Q: What is the target, and how does the starting design sit on it?

A: The target is Rof, a transcriptional antiterminator from Gammaproteobacteria: MTDRPDNDDYRPISCERYAELELHIMHARRLRVAWRTPQGQHIDTLIPEDLHTRDGAEYLVARNRLGEAFIIRLDQLQRFRPL

The binder is a nanobody that starts as: QVQLVESGGGLVQAGGSLRLSCAVSGRIPSNNALGWFRQAPGKEREFVATIVQMLGLTLYADSVKGRFTISRDTAKNMVFLQMNSLKIEDTALYYCAVLNVSPGVFTISASRAGYWGQGTQVTVSS

Here is the predicted structure of the unmutated complex.
Amino acid sequence: MTDRPDNDDYRPISCERYAELELHIMHARRLRVAWRTPQGQHIDTLIPEDLHTRDGAEYLVARNRLGEAFIIRLDQLQRFRPL
Amino acid sequence: QVQLVESGGGLVQAGGSLRLSCAVSGRIPSNNALGWFRQAPGKEREFVATIVQMLGLTLYADSVKGRFTISRDTAKNMVFLQMNSLKIEDTALYYCAVLNVSPGVFTISASRAGYWGQGTQVTVSS
Repeated sequence: MTDRPDNDDYRPISCERYAELELHIMHARRLRVAWRTPQGQHIDTLIPEDLHTRDGAEYLVARNRLGEAFIIRLDQLQRFRPL
Repeated sequence: QVQLVESGGGLVQAGGSLRLSCAVSGRIPSNNALGWFRQAPGKEREFVATIVQMLGLTLYADSVKGRFTISRDTAKNMVFLQMNSLKIEDTALYYCAVLNVSPGVFTISASRAGYWGQGTQVTVSS
């Protein structure tokens, strides 16, 4: 058996916000994204590529202009807007 | 505390294949990401492939998609990179890395590597 994240504290985002992400992925729109970790707030410009579901939680898969990949649980997103 | 040792590099003709191995010794947190990076002379290290076992995800740089496959043998504590259809531009020093991640956020970049191997050279000739 593989290790799995414990996602008991995951709270899904609204259906409206989820649908916005789906549209941004479909159109490959550059997004200004803010997210939070225990180390503080982070902001970058990302191109969203996919939404991934694992163990009851949902994640955004995205990349910045340098090709660095970001996998962010959706309830950690603070803000996102198209540029 | 954690050591990474790459092997399997060498000289190969364009269109050929190589399989890189990375032996991981020591204990790492189960939620870390493992990956391959490469550095050509005069360039910055760049992302090649990662496996995030916790999420069941593999991700690749656009330049290697469809040609390279990352895999992991957890029982042997090994990570592999199968490289097919090699091109001259794939020539580089290839590094295995363990990436530090935050709960719920995986940032796949060289700046997040907590441990690096020494690297194994891949040289692709015409």

Numbering runs sequentially along each chain, without an antibody numbering scheme. All structures here are modeled, so every binding effect is a prediction rather than a measurement.

The binder's CDR3 loop lies along a target strand, with Gly104, Phe106 and Ile108 making backbone hydrogen bonds to the target's Arg73, Ile71 and Ala69. In CDR2, Leu55, Leu57 and Leu59 cover a patch formed by the target's His52, Arg54, Tyr59, Val61 and Ile71. This design is the first baseline, and each round mutates the baseline of the moment.

Q: What does L55E, in CDR2, do to predicted binding?

A: It weakens it sharply. Leu55 rests against the target's Arg54 and Tyr59, and its backbone hydrogen-bonds to His52 and Arg54. With glutamate, the model finds no reliable placement for the binder. Despite the nearby arginine, this spot seems to need a nonpolar surface more than a negative charge.

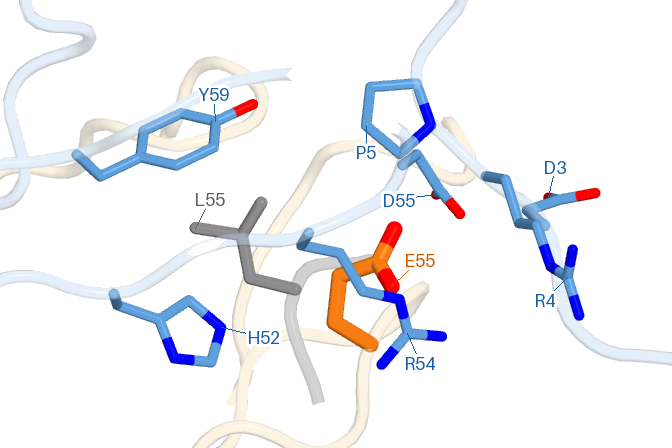
L55E laid onto the earlier pose near the target's His52, Arg54 and Tyr59, with the old side chain gray, the new one orange and target residues blue. Dashes in these pictures mark polar contacts in a single prediction; a bond that most other predictions lack is treated as absent in the text.

Q: What consequence does T107S, in CDR3, have?

A: Predicted binding becomes weaker. Both residues touch the target's Phe70, but serine lacks threonine's methyl group. The binder's Ser102, Pro103 and Val105 also lose their packing against the target's Thr37, Pro38 and Gln76, respectively. Less bulk against the ring may leave the loop less firmly seated.

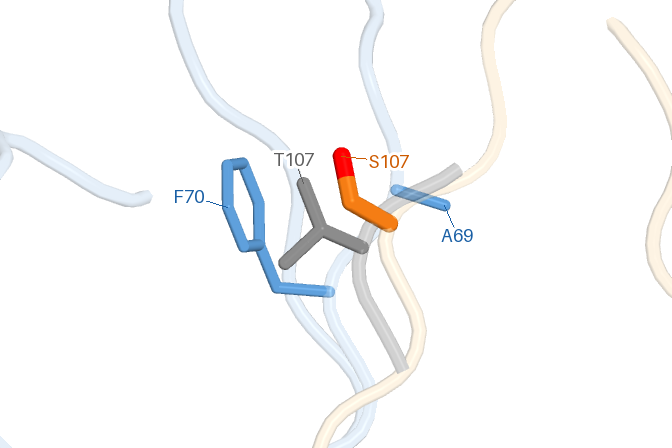
T107S beside the target's Ala69 and Phe70.

Q: Is the P103G variant expected to bind more strongly or more weakly?

A: More strongly, and it becomes the baseline. Proline in this CDR3 position packs against the target's Pro38, whereas glycine only grazes Pro38 and Gln76. Farther along, the binder's Ser109 gains a hydrogen bond to the target's Glu68. A more flexible backbone may let the loop settle better along the strand.

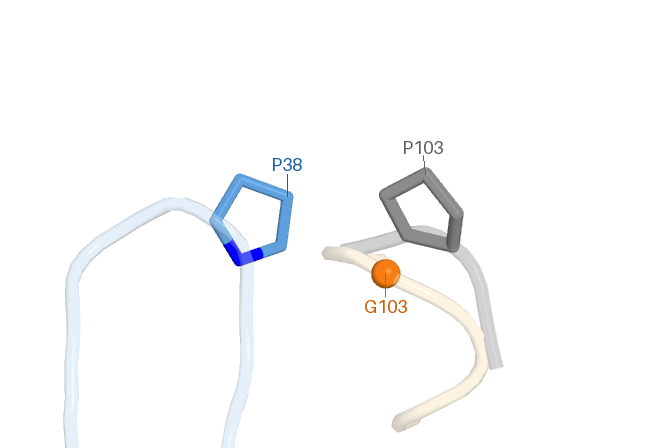
P103G beside the target's Pro38.

Q: Is V52A, in CDR2, predicted to improve on the baseline?

A: No, it is a large step backward. Val52 only brushes the target's Ile71, yet with alanine the complex has no dependable pose. So light a contact hardly explains the loss; valine may instead support the binder's own loops.

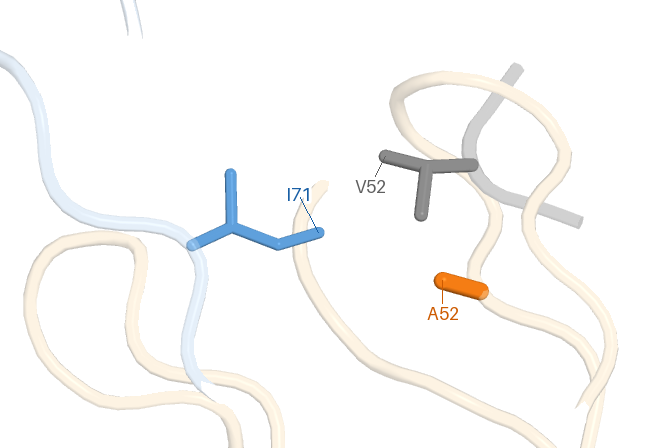
V52A near the target's Ile71.

Q: What does S109G do?

A: It greatly weakens predicted binding. Ser109, in CDR3, packs against the target's Glu68 and hydrogen-bonds to it, while glycine scarcely reaches it. The binder's Arg112 picks up a salt bridge to Glu68, but that apparently cannot make up for the missing serine side chain.

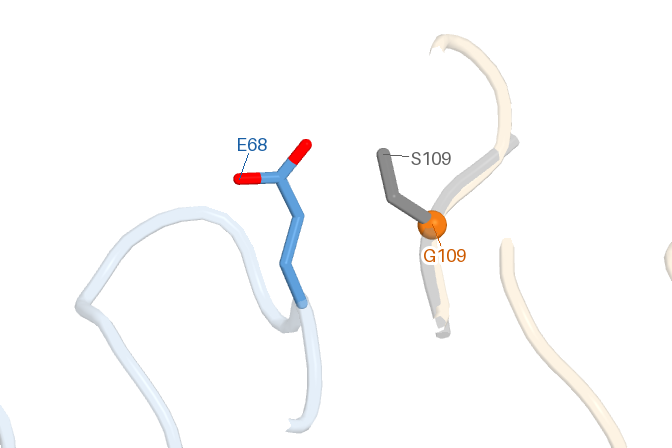
S109G beside the target's Glu68.

Q: What follows from V105W, in CDR3?

A: Modeled binding becomes much weaker. Valine nestles among the target's Trp35, Thr37, Ile72 and Gln76. Tryptophan keeps the first two but trades the others for His42 and Phe70, and the binder's Ser102 loses its hydrogen bond to the target's Gln39. The large ring probably cannot fit where valine sits.

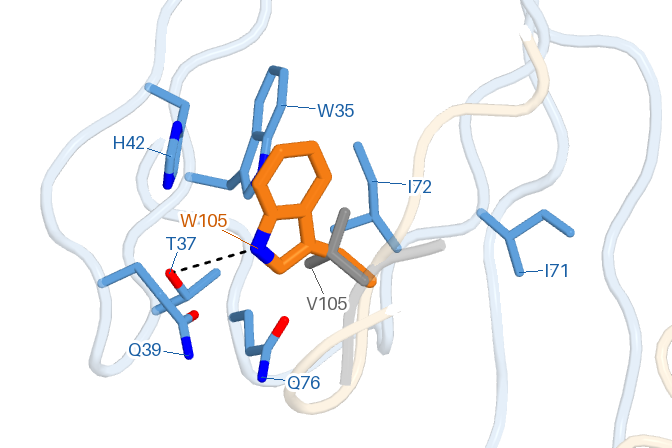
V105W among the target's Trp35, Thr37, His42, Ile72 and Gln76.

Q: Stronger or weaker for T107I?

A: Stronger in the prediction, so it joins P103G in the baseline. Isoleucine lies against the target's Phe70, as threonine does. The binder's Ala110 gains a backbone hydrogen bond to the target's Glu68, although the binder's Asp62 now approaches the like-charged Glu49 of the target. Together with the serine result, this suggests that the ring prefers a larger, more hydrophobic partner.

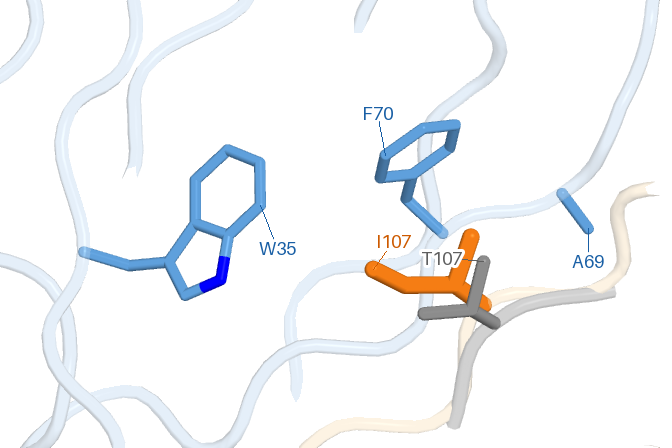
T107I beside the target's Trp35, Ala69 and Phe70.

Q: Does M54Y, in CDR2, improve on that baseline?

A: No, it is predicted to be far worse. Methionine only skims the target's Arg54, Asp55 and Tyr59. Tyrosine reaches the target's N-terminal segment, packing against Arg4 and Pro5 and hydrogen-bonding to Asn7 and the Pro5 backbone. The binder's Asn31 also meets Arg4 and Pro5. Meanwhile, CDR3 loses Ser102's contact with the target's Thr37 and Ala110's bond to Glu68. The new contacts may come at the expense of the main interface.

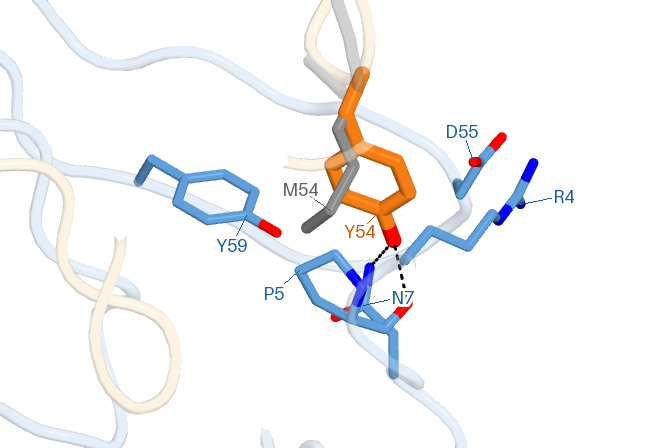
M54Y near the target's Arg4, Pro5, Asn7, Asp55 and Tyr59.

Q: What does F106I, in CDR3, do?

A: It weakens predicted binding considerably. Isoleucine keeps both the backbone hydrogen bond and the packing that phenylalanine has with the target's Ile71, so the local contacts do not explain the drop. Elsewhere, the binder's Ser102 slips off the target's Thr37, and Ala110 loses its bond to Glu68. A broad aromatic side chain may be needed to brace the loop.

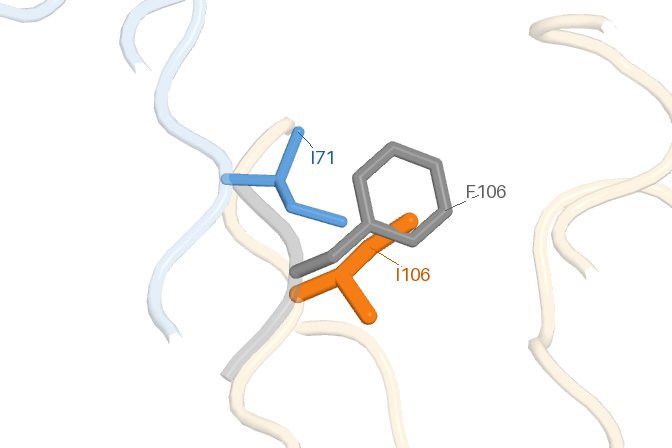
F106I against the target's Ile71.

Q: What consequence does L55M have?

A: Binding is expected to become much weaker. Methionine keeps leucine's contact with the target's Tyr59 and its backbone bond to His52, but exchanges packing on Arg54 for a backbone bond to it. In CDR3, Ser102 lets go of the target's Thr37 and Gln39, and Gly104 loses its bond to Arg73. With glutamate also faring poorly, leucine's branched shape seems to matter along with its hydrophobicity.

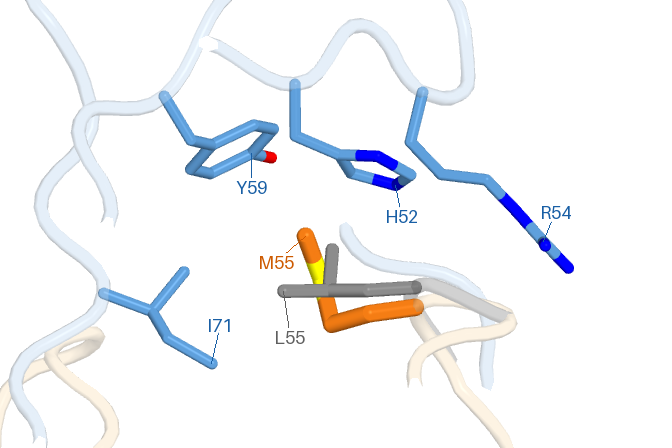
L55M among the target's His52, Arg54, Tyr59 and Ile71.

Q: Which word fits F106W, stronger or weaker?

A: Stronger, as modeled, and it joins P103G and T107I in the baseline. Tryptophan preserves phenylalanine's packing and backbone bond with the target's Ile71 and also reaches the target's Tyr59, although the binder's Ala110 loses its bond to Glu68. The wider ring seems to cover more of this hydrophobic patch, which fits isoleucine's poor showing here.

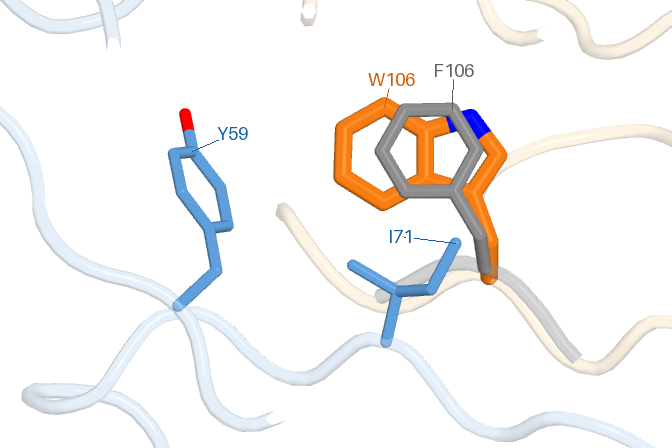
F106W beside the target's Tyr59 and Ile71.

Q: Is S102N, in CDR3, a predicted improvement?

A: No, it is roughly equal, so serine stays. Both residues touch the target's Thr37 and hydrogen-bond to Gln39. Either small polar side chain appears able to do this job.

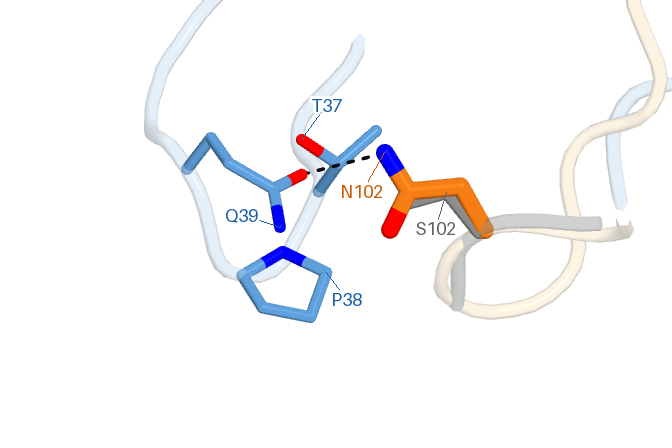
S102N beside the target's Thr37, Pro38 and Gln39.

Q: What does N100L, also in CDR3, do?

A: Nothing notable; predicted binding holds steady, and the baseline stands. Neither asparagine nor leucine makes a lasting contact with the target, so the added hydrophobic surface presumably has no partner. The binder's Val105 loses its contact with the target's Gln76 at little apparent cost.

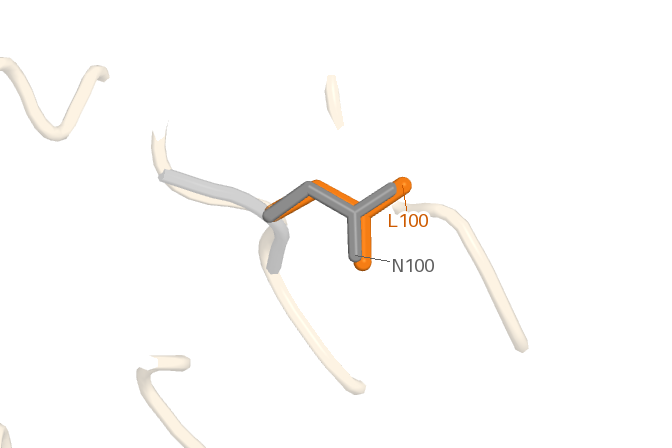
N100L, with no target residue close enough to be drawn.

Q: What effect does G56R, in CDR2, have?

A: Essentially none on modeled binding, so it is not kept. Glycine lightly touches the target's His52 and Arg54. Arginine packs against Arg54 but brings two positive charges close together, and the two effects may cancel.

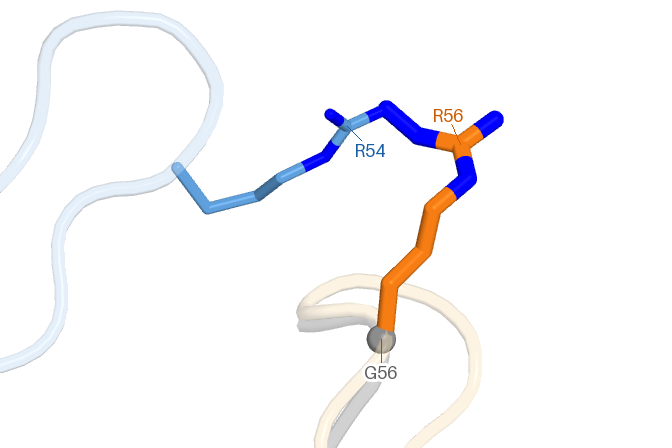
G56R beside the target's Arg54.

Q: Is binding stronger or weaker with Q53M, in CDR2?

A: Weaker, by prediction. Glutamine just grazes the target's Arg54, and methionine has no steady contact. The binder's Leu55 also loses its backbone bond to the target's His52, so glutamine may help hold CDR2 in shape.

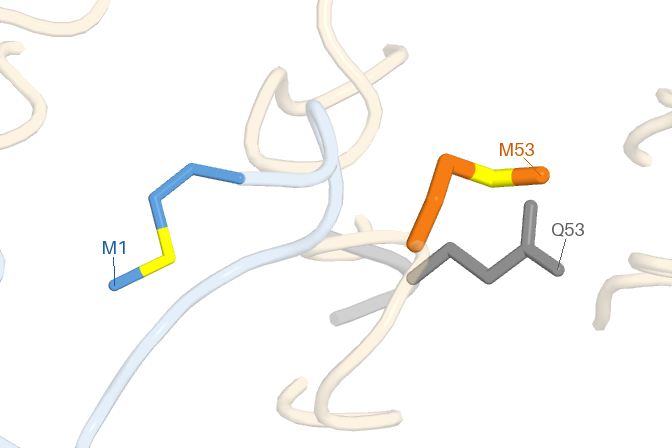
Q53M with the target's Met1.

Q: Does S30D, in CDR1, improve on the baseline?

A: No, the prediction is about even, and serine stays. Ser30 hydrogen-bonds to the target's Asp3, whereas aspartate makes no persistent contact. That bond to the N-terminal segment probably contributes little.

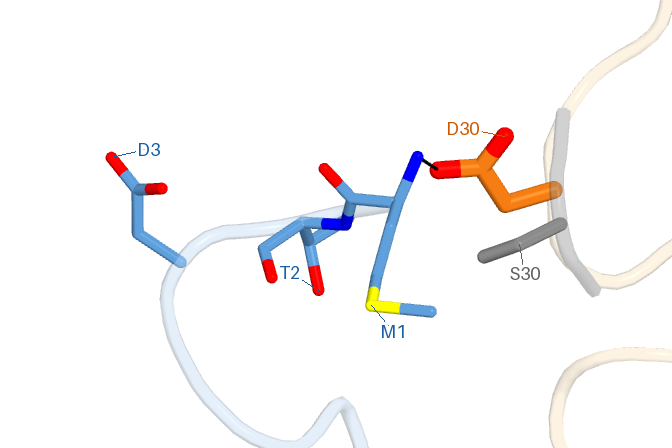
S30D near the target's Met1, Thr2 and Asp3.

Q: Which design comes out best overall?

A: The one carrying P103G, F106W and T107I. It is predicted to bind far better than the start, and its interface is modeled with confidence: QVQLVESGGGLVQAGGSLRLSCAVSGRIPSNNALGWFRQAPGKEREFVATIVQMLGLTLYADSVKGRFTISRDTAKNMVFLQMNSLKIEDTALYYCAVLNVSGGVWIISASRAGYWGQGTQVTVSS

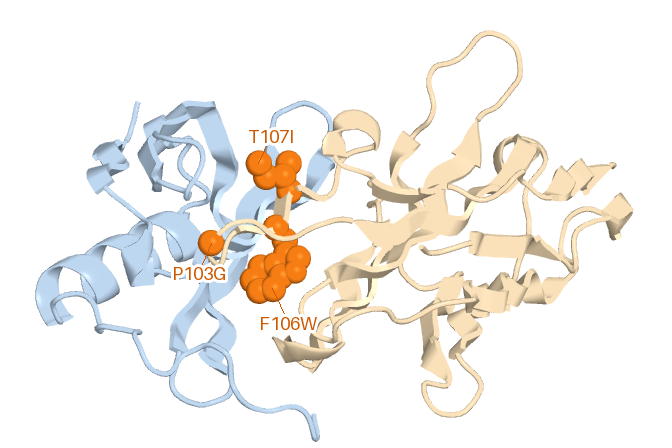
The whole final complex, with the target pale blue, the binder pale orange and the side chains that differ from the start as orange spheres.

Q: What does this target want from a binder?

A: The predictions favor a CDR3 whose backbone pairs with the target's Ala69, Ile71 and Arg73, with side chains fitted to the surface around that strand. On the binder, that means compact valine at 105, a large aromatic at 106 against the target's Tyr59 and Ile71, and hydrophobic isoleucine at 107 against Phe70. They also favor glycine over proline at 103, a small polar residue at 102 for the target's Gln39, and serine at 109 for Glu68.

In CDR2, they favor keeping Leu55 against the target's Tyr59, along with Val52, Gln53 and Met54, even though those three touch the target only lightly. The binder's Leu57 and Leu59 also line the interface but are untested, while positions 30, 56 and 100 tolerate the mutations tried.

The predictions argue against glutamate or methionine at binder position 55, bulky rings at 54 or 105, and smaller side chains at 52, 106, 107 or 109. Extra contacts at the rim seem a poor trade when they loosen CDR3's hold.